# An antibody Fv against a bacterial CDGSH iron-sulfur protein

How can an antibody hold a surface where acids, bases and polar backbone sit close together? Each group it covers gives up contact with water and needs something suitable in return. That is the problem posed by this site on a bacterial CDGSH iron-sulfur domain-containing protein.

Target: MPTTRITVQNNGSLRVEGDFEIADAEGRVFGLAGRTRVTLCRCGQSKDKPFCDSAHKTCGFDSVVIARDLPPPAPKPAPPVASPPVAPPTA

Starting Fv: VH: EVQLQQSGPELVKPGASVKVSCKASGYTFTDGLMYWVKQSHGKSLEWIGYINPKRGKASYNQKFKGKATLTVDKSSSTAFMHLNSLTSEDSAVYYCARYLTDKDGLSAYWGQGTSVTVSS VL: DIVLTQSPASLAVSLGQRATISCKASQSLDKGVYYDLNWYQQKPGQPPKLLIYAGTMRGSAIPARFSGSGSGTDFTLNIHPVQEEDAATYYCQQYHDEPYTFGGGTKLEIK

Here is the predicted structure of the unmutated complex.
């Protein structure tokens, strides 16, 4: 079972539940005051980003998400061809 | 200035239908939800539903499904609420409302209200 | 449905004093940082006027004498100092879960 669950709410926020940190771009961690659940803005209209202030309910945010499998990660590049007279295969 | 202008009062007989209009001005009509609220005389308010004018998609309080239908006409910047099969319990003032966020906080804009009276 | 219970049903407060109005929700309105609760003022023959949103935030151009507080299920509207124009009915409203619902109202009179 995951220690953290993120739920994408239709026409709404990301609900984050469990054991998590939120940090700014410089790696400084938000004080959560013991919270184990927050909601994060998806609509871009919150006045207190990253936290949801329900602006999506006034702006008419329209987003329905159905879970699916993501494609596999991109394969690592093949190693470069060595400089010896016999070139190794790249793969 | 943001303004919501509703249609005038309706006096109708039981079983009839009524269509309340709410014409918006002073903002981009498709930016944000339009809410509809019922207030019976001397009582609290009841949320009927809302409509997203961009796609014309409505959400309803289950209590009003089958009673109310919300639509919009983007070309006239007007929202509509159709009430069918009216009874005396539908007699009320009906409001359209919308909310806009500005730098200083949330503002709510309400229409002036449309009185619907159902009498035999 | 989330039921909102307001108390008292009415109160009379002397000019300049404090009015305190309670709204109790049948379920938590906690969204993590904010609460999905509004307070409205309504005078006869007028539409409601938004005072407080998100449980604690004053609406645009709302005077500082109006304040909202609370947590989870218990919310309070405070009016201090009460002025003559504050005579009205006050409603709380939740927008946490559909159907959105309103409290039954509290009538404030000025003695």
């Amino acid at each position: 079972m995951p220690t953290t669950r993120i739920t994408v709410q239709n026409n709404g926020s990301l609900r984050v539940e469990g054991d998590f940190e939120i940090a700014d771009a410089e790696g400084r961690v938000f004080g959560l005051a013991g919270r184990t659940r927050v909601t994060l803005c998806r609509c871009g209209q919150s006045k207190d980003k990253p936290f949801c202030d329900s602006a999506h309910k006034t702006c008419g945010f329209d987003s329905v998400v159905i879970a699916r499998d993501l494609p596999p990660p991109a394969p690592k590049p093949a190693p470069p061809v060595a400089s010896p007279p016999v070139a190794p295969p790249t793969a | 200035e943001v303004q919501l202008q509703q249609s005038g009062p309706e006096l109708v007989k039981p079983g009839a239908s009524v269509k309340v209009s709410c014409k918006a001005s002073g903002y981009t009509f498709t930016d944000g939800l339009m809410y509809w609220v019922k207030q019976s005389h001397g009582k609290s308010l009841e949320w009927i539903g809302y409509i997203n004018p961009k796609r014309g998609k409505a959400s309803y309080n289950q209590k009003f499904k089958g009673k109310a239908t919300l639509t919009v006409d983007k070309s006239s910047s007007t929202a509509f609420m159709h009430l069918n099969s009216l009874t005396s319990e539908d007699s009320a003032v009906y409001y359209c409302a919308r909310y806009l966020t500005d730098k200083d906080g949330l503002s709510a804009y309400w229409g002036q209200g449309t009185s619907v009276t159902v009498s035999s | 449905d989330i039921v909102l219970t307001q108390s008292p049903a009415s109160l009379a407060v002397s000019l300049g004093q404090r009015a305190t109005i309670s709204c109790k929700a049948s379920q938590s309105l906690d969204k993590g940082v904010y609460y999905d609760l509004n307070w409205y003022q309504q005078k006869p023959g007028q539409p409601p006027k938004l005072l407080i949103y998100a449980g604690t935030m004053r609406g645009s151009a709302i005077p500082a004498r109006f304040s909202g507080s609370g947590s989870g299920t218990d919310f309070t509207l405070n009016i201090h100092p009460v002025q003559e124009e504050d005579a009205a009915t006050y409603y709380c409203q939740q927008y946490h879960d559909e159907p959105y619902t309103f409290g039954g109202g509290t009538k404030l009179e000025i003695k």

All structures and outcomes here come from computer prediction, and none has been confirmed by experiment. Numbering is sequential along each chain. Binder residues are marked VH or VL, and unmarked residues belong to the target. Each mutant is compared with the parent, the best design up to that point.

## CDR-L1, CDR-H3 and CDR-L3

Problem: VL Val33 rests against Phe51, while VL Asp36 hydrogen-bonds to Ser54 and forms a salt bridge with Lys57. What do VL Val33Trp and VL Asp36Tyr do?

Solution: The modelled interaction gets weaker, and the parent stays. The mutant cannot be placed reliably on the target. Crowding or the lost charge could be responsible, but there are no dependable contacts to say which.

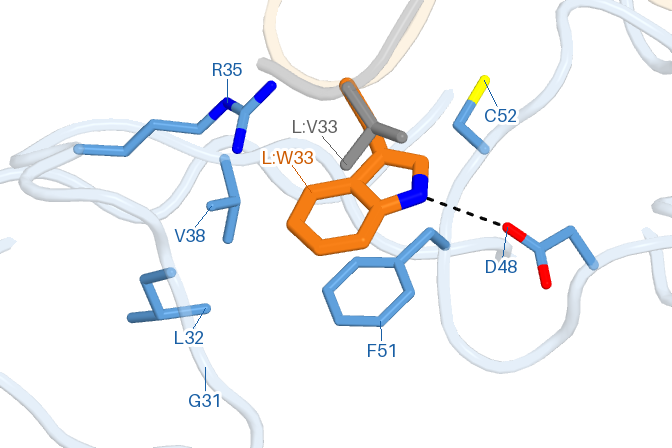
VL Val33Trp near Phe51, Arg35 and Val38, with the old side chain gray, the new one orange and target residues blue. Throughout, dashed lines are the polar contacts of just the one model drawn; the text counts only contacts that most of the models share.

Problem: VH Lys103 has no lasting contact, and VH Leu106 only grazes Thr58. What follows from VH Lys103Asp and VH Leu106Arg?

Solution: The modelled interaction gets stronger, and both edits are kept. VH Asp103 forms a salt bridge with Lys47, while VH Arg106 hydrogen-bonds to the Asp53 backbone and lies against Thr58. CDR-H3 probably now complements the local charges better, though the two contributions cannot be separated.

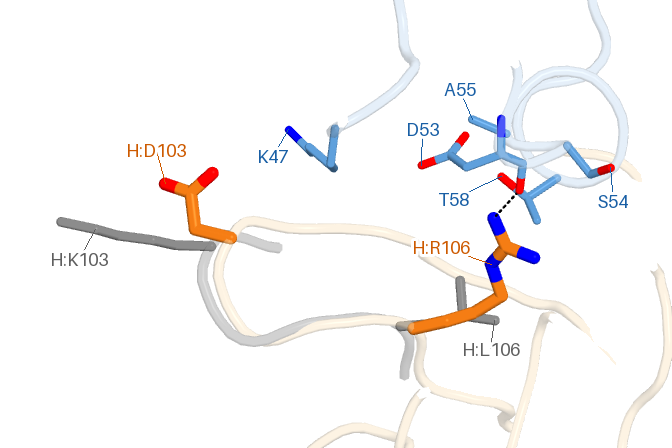
VH Leu106Arg and VH Lys103Asp with Lys47, Asp53 and Thr58.

Problem: VL Lys31 touches Thr39 and Cys52, and hydrogen-bonds to Thr39 and Ser54. VL Tyr95 contacts Ser54 and makes a backbone hydrogen bond with Lys57. How do VL Lys31Met and VL Tyr95Trp fare?

Solution: They give a stronger modelled interaction and join the parent. VL Met31 keeps the backbone bonds to Thr39 and settles against Cys52 and Asp53. VL Trp95 keeps its bond and covers Lys57 and Thr58, while VL Tyr100 now meets Lys57. Better nonpolar packing is a plausible reason.

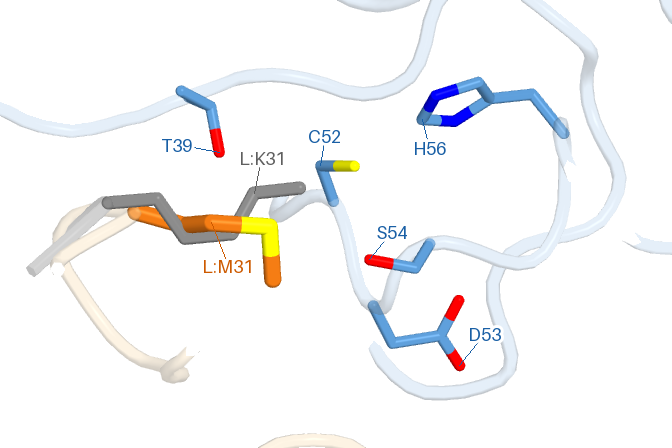
VL Lys31Met with Thr39, Cys52, Asp53 and Ser54.

Problem: In this parent, VH Arg106 also forms a salt bridge with Asp53, and VL Tyr100 leans on Lys57. What about VH Arg106Phe with VL Tyr100Met?

Solution: The modelled interaction gets much weaker, so neither is kept. VH Phe106 still touches Thr58 but cannot bond to Asp53, and VL Met100 loses hold of Lys57. The VL Asp36 salt bridge goes too. Losses at both charged residues probably add up.

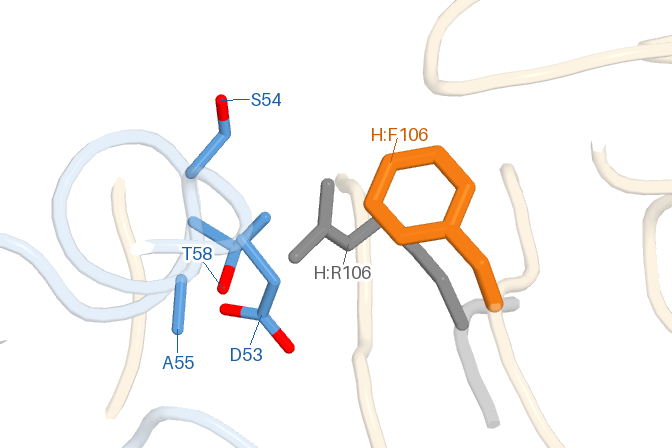
VH Arg106Phe with Asp53 and Thr58.

## The heavy-chain loops and CDR-L1

Problem: VH Asn52 hydrogen-bonds to the Gly60 backbone, and VH Leu100 brushes Thr58. What is the effect of VH Asn52Arg and VH Leu100Phe?

Solution: This pair makes the modelled interaction stronger and is carried forward. VH Arg52 bonds to the backbone of Gly60 and Phe61 and lies against Asp62, while VH Phe100 remains marginal. A hydrogen bond to the Thr58 backbone now comes from VH Arg98 instead of VH Leu33. Arginine's reach may explain the gain, but that edit is not tested alone.

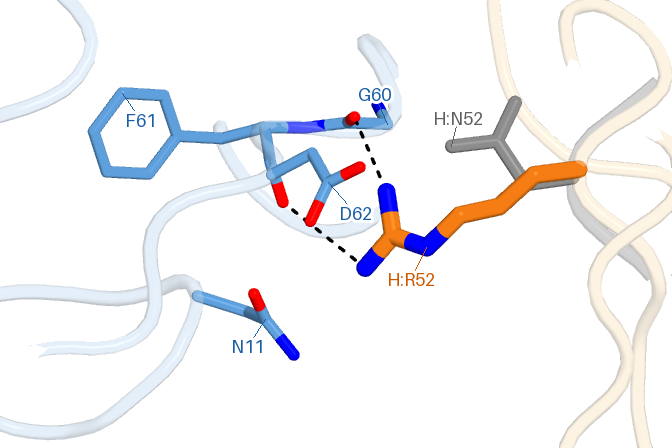
VH Asn52Arg with Gly60, Phe61 and Asp62.

Problem: VH Tyr99 sits against Thr58. VL Tyr34 hydrogen-bonds to Asp48 and covers it and Asp53. What happens with VH Tyr99Ser and VL Tyr34Ala?

Solution: A far weaker modelled interaction leaves the parent in place. VH Ser99 still reaches Thr58, but VL Ala34 loses both aspartates and only skims Cys52. The missing VL ring and hydroxyl seem the likelier cause.

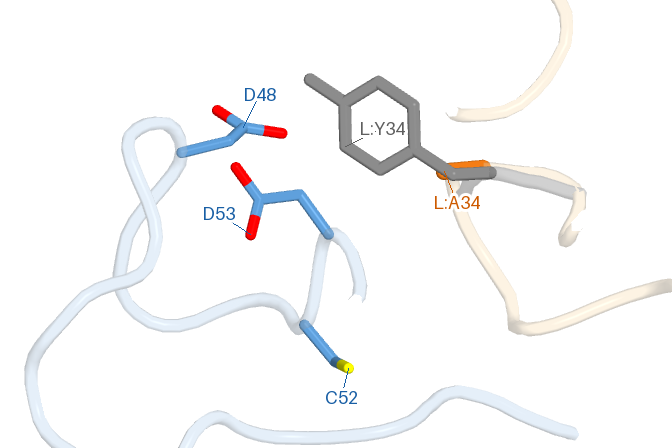
VL Tyr34Ala with Asp48, Cys52 and Asp53.

Problem: VH Leu33 contacts Lys57 and Gly60, whereas VH Tyr50 has no regular partner. Do VH Leu33Ile and VH Tyr50Asn matter?

Solution: The modelled interaction is about the same, and the parent is retained. VH Ile33 makes the same contacts, as suits a residue of similar size, and VH Asn50 stays unengaged. VH Arg52 trades its Gly60 bond for contact with Asn11, and the VL Asp36 salt bridge drops out, without evident net cost.

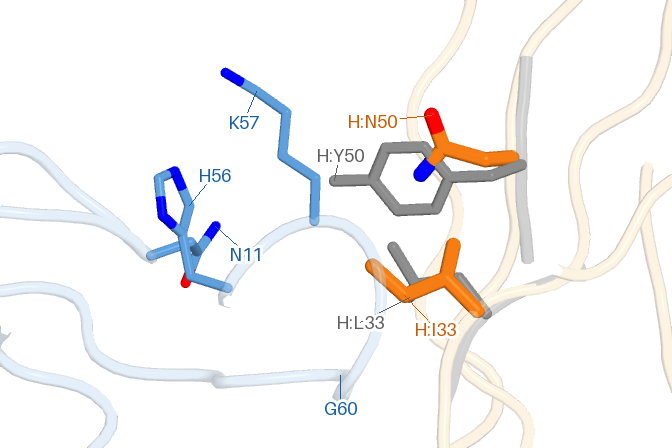
VH Leu33Ile and VH Tyr50Asn with Asn11, Lys57 and Gly60.

Problem: VH Leu33 lies against Lys57 and Gly60, and VL Gly32 makes a backbone hydrogen bond with Arg35. What comes of VH Leu33Tyr and VL Gly32Lys?

Solution: The modelled interaction weakens sharply, with no trustworthy placement, and the edits are dropped. Either larger side chain might disturb a close fit, but that is conjecture.

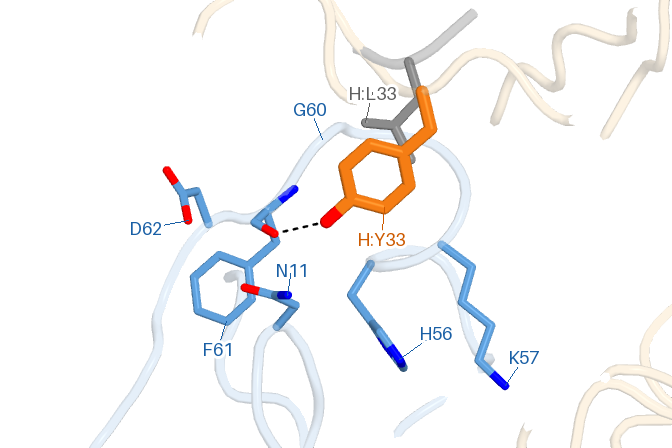
VH Leu33Tyr near Lys57, Gly60 and Phe61.

## The Lys47 and Arg37 flanks

Problem: VH Asp103 pairs with Lys47, and VL Asp30 makes only glancing contact with Arg37. How do VH Asp103Gln and VL Asp30Glu compare?

Solution: They make the modelled interaction weaker and are set aside. Neutral VH Gln103 hardly meets Lys47, and VL Glu30 merely brushes Arg35. A new backbone bond between VH Asp102 and Lys47 apparently fails to replace the salt bridge.

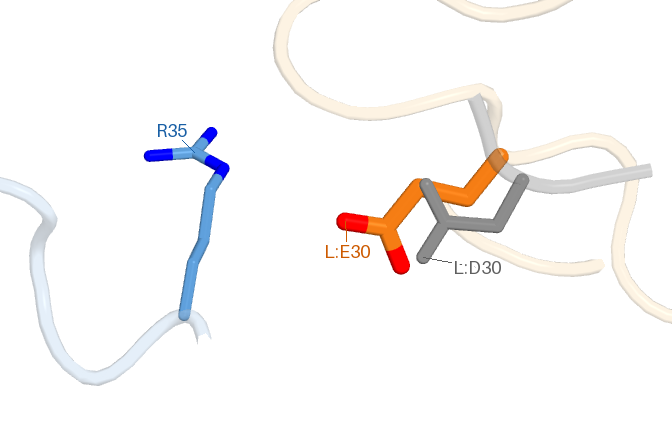
VL Asp30Glu with Arg35.

Problem: VH Arg106 engages Asp53 and Thr58, while VL Gly32 bonds to Arg35. What results from VH Arg106His and VL Gly32Glu?

Solution: The modelled interaction is much weaker, and the parent stands. VH His106 contacts Ala55 and hydrogen-bonds to Thr58 but leaves Asp53. VL Glu32 gains a salt bridge with Arg37, yet neighbouring VL Met31 loses its backbone pairing with Thr39. The new contacts seem to be worth less than those they displace.

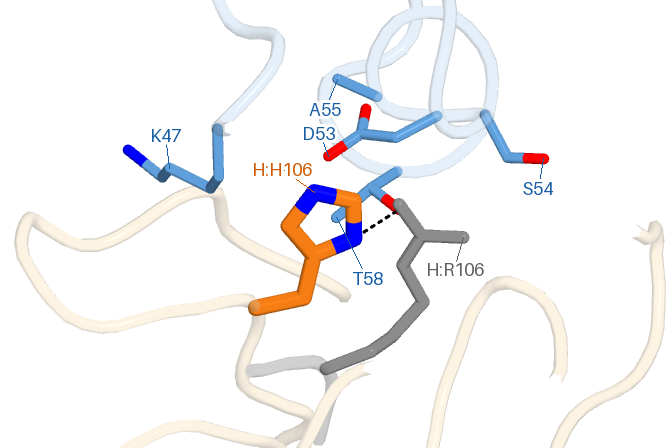
VH Arg106His with Asp53, Ala55 and Thr58.

## Around Lys57, Thr58 and Phe51

Problem: VH Tyr99 touches Thr58, and VL Tyr100 touches Lys57. What if they undergo VH Tyr99Phe and VL Tyr100Leu?

Solution: The result is a much weaker modelled interaction, and the mutant is discarded. VH Phe99 keeps its contact, but VL Leu100 loses Lys57, as does the VL Asp36 salt bridge. This points tentatively to the VL edit, since a flat ring suits the hydrocarbon stem of lysine.

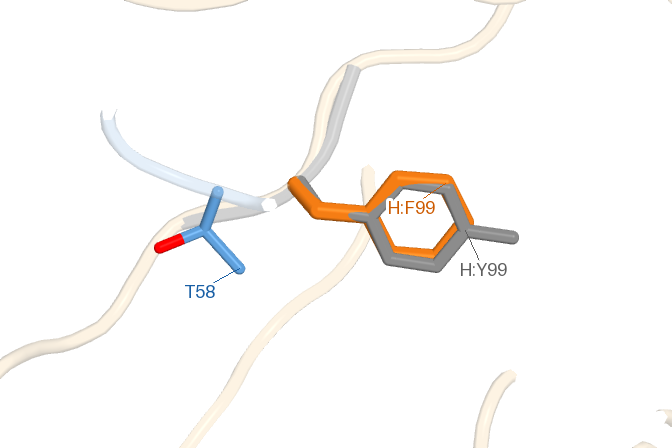
VH Tyr99Phe with Thr58.

Problem: VH Arg98 hydrogen-bonds to the Thr58 backbone, and VL Tyr100 flanks Lys57. How does VH Arg98Met do with VL Tyr100Phe?

Solution: The modelled interaction gets weaker, so the parent continues. VL Phe100 still touches Lys57, while VH Met98 has no side-chain donor and disengages. The lost bond may matter, as may the missing tyrosine hydroxyl.

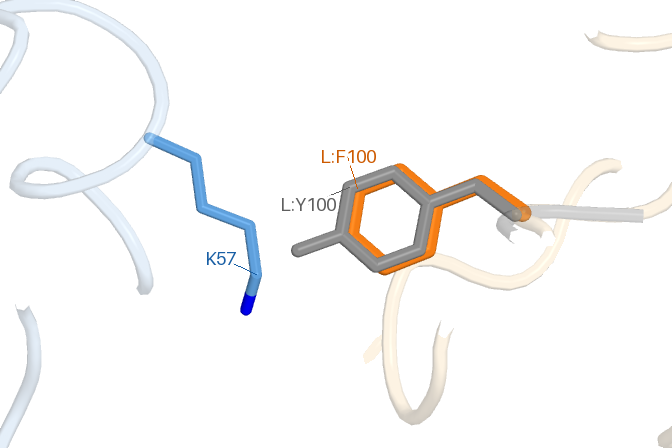
VL Tyr100Phe with Lys57.

Problem: With VL Gly32 bonded to Arg35 and VL Tyr100 against Lys57, what do VL Gly32Val and VL Tyr100Arg bring?

Solution: They leave the modelled interaction far weaker and are not adopted. No convincing arrangement of the complex emerges. Valine might strain a loop shaped around glycine, and arginine might repel Lys57.

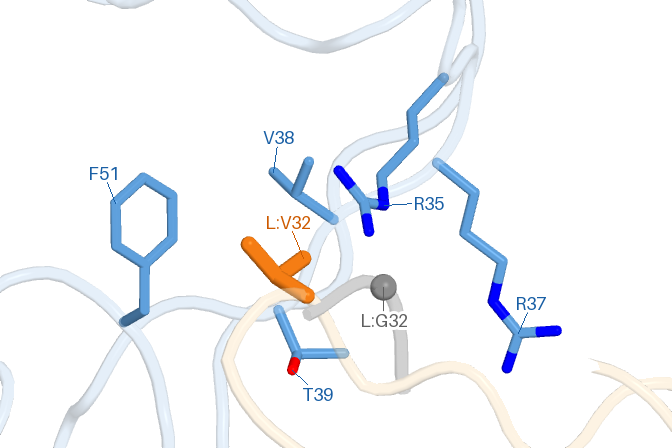
VL Gly32Val near Arg35, Arg37, Thr39 and Phe51.

Problem: VL Val33 contacts Phe51, and VL Tyr100 contacts Lys57. What is the outcome of VL Val33Ala with VL Tyr100Phe?

Solution: The modelled interaction gets much weaker, and the parent is unchanged. Both new residues keep their partners, but VL Met31 leaves Cys52 and Asp53, and VL Tyr34 trades its Asp48 hydrogen bond for Ser54. The previous VL Tyr100Phe mutant loses less, suggesting that valine helps position CDR-L1.

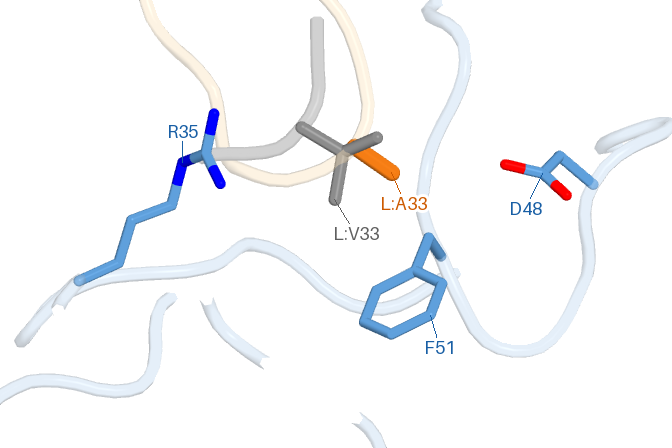
VL Val33Ala with Arg35, Asp48 and Phe51.

Problem: VH Tyr35 hydrogen-bonds to the backbone of Lys57, the residue VL Tyr100 rests on. What do VH Tyr35Gln and VL Tyr100Phe change?

Solution: A weaker modelled interaction rules them out. VL Phe100 holds its contact, but VH Gln35 finds no partner, perhaps because it is too short. The shares of the two edits are unknown.

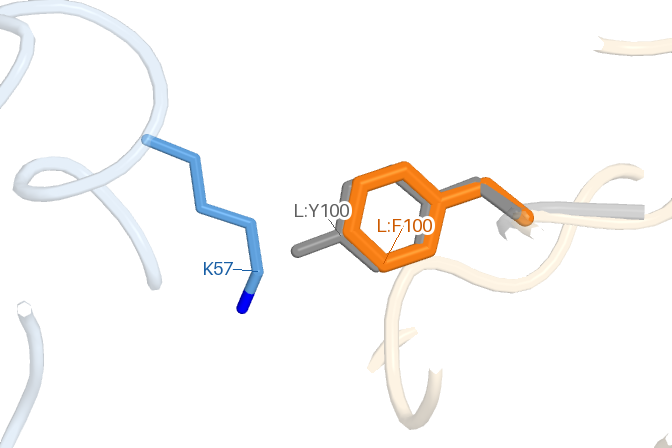
VL Tyr100Phe beside Lys57.

Problem: VH Gly32 lightly touches Thr58, Cys59 and Gly60, and VL Tyr100 adjoins Lys57. Where do VH Gly32Tyr and VL Tyr100Gly lead?

Solution: The modelled interaction becomes far weaker, and neither edit stays. VH Tyr32 only grazes Thr58 and Cys59, while VL Gly100 loses Lys57 and VH Arg98 loses its Thr58 bond. The added ring apparently offers little to offset the one removed.

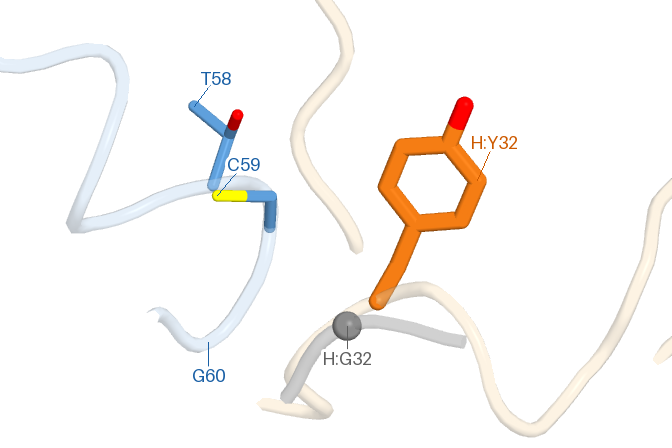
VH Gly32Tyr with Thr58, Cys59 and Gly60.

Problem: VH Arg106 holds Asp53 and touches Thr58, while VL Glu98 makes no consistent contact. What about VH Arg106Leu and VL Glu98Asp?

Solution: This mutant is passed over, its modelled interaction much weaker. VH Leu106 abandons Asp53 and scarcely reaches Thr58, and VL Trp95 and VL Tyr100 also lose contacts. Because the VL edit is conservative and still makes no contact, losing the arginine is the probable cause.

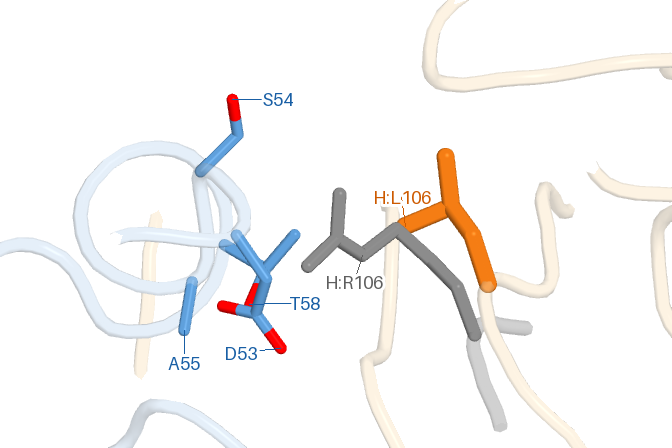
VH Arg106Leu with Asp53 and Thr58.

Problem: VH Tyr99 lies against Thr58, and VH Asp103 forms a salt bridge with Lys47. How do VH Tyr99Gly and VH Asp103Ala turn out?

Solution: The modelled interaction gets weaker, and the parent remains. Both small residues keep only faint contact, and VL Asp36 and VL Tyr100 let go of Lys57. The lost Lys47 salt bridge is again a likely factor. Removing the whole VH Tyr99 side chain costs less here than the earlier mutants at that position, which suggests that their VL edits drive much of those losses.

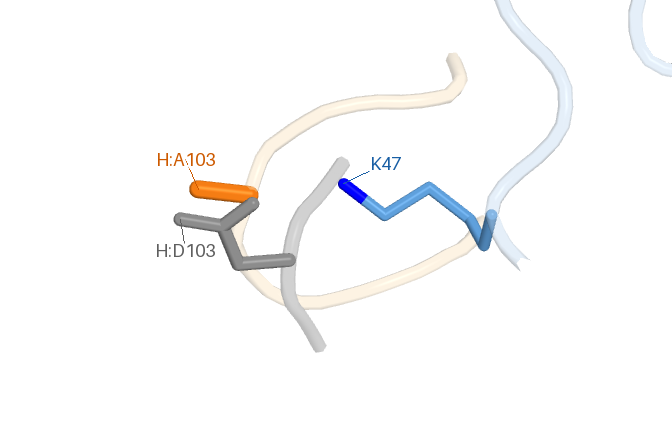
VH Asp103Ala with Lys47.

## What this target wants

The best design carries VH Asn52Arg, VH Leu100Phe, VH Lys103Asp, VH Leu106Arg, VL Lys31Met and VL Tyr95Trp. Its modelled interaction is much stronger than that of the starting Fv, though the interface is predicted with only moderate confidence.

Final Fv: VH: EVQLQQSGPELVKPGASVKVSCKASGYTFTDGLMYWVKQSHGKSLEWIGYIRPKRGKASYNQKFKGKATLTVDKSSSTAFMHLNSLTSEDSAVYYCARYFTDDDGRSAYWGQGTSVTVSS VL: DIVLTQSPASLAVSLGQRATISCKASQSLDMGVYYDLNWYQQKPGQPPKLLIYAGTMRGSAIPARFSGSGSGTDFTLNIHPVQEEDAATYYCQQWHDEPYTFGGGTKLEIK

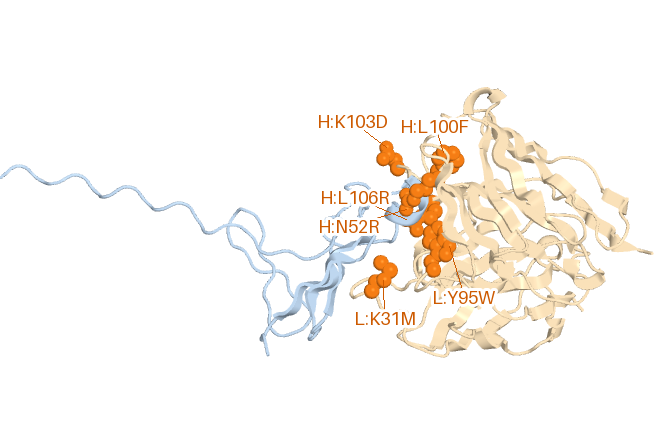
The whole final complex, with the target pale blue, the binder pale orange and side chains that differ from the start as orange spheres.

Since every mutant combines edits, the preferences at single positions are inferences. The predictions favor complementary charges on CDR-H3: arginine at VH 106 for Asp53, and aspartate at VH 103 for Lys47. They also favor long hydrogen-bond donors for the target backbone from Lys57 to Phe61, supplied by VH Tyr35, VH Arg98 and VH Arg52.

Around Lys57 and Thr58, they favor aromatic rings at VL Trp95 and VL Tyr100, with leucine or isoleucine at VH 33. In CDR-L1, the preferred set is VL Met31 against Cys52, compact VL Gly32, VL Val33 against Phe51 and VL Tyr34 bonded to Asp48.

The predictions argue against replacing VH Arg106, neutralizing VH Asp103, removing the rings at VL 34 or VL 100, adding a side chain at VL 32, or making VL Val33 much larger or smaller. Even a new salt bridge can accompany a weaker modelled interaction when established contacts are lost.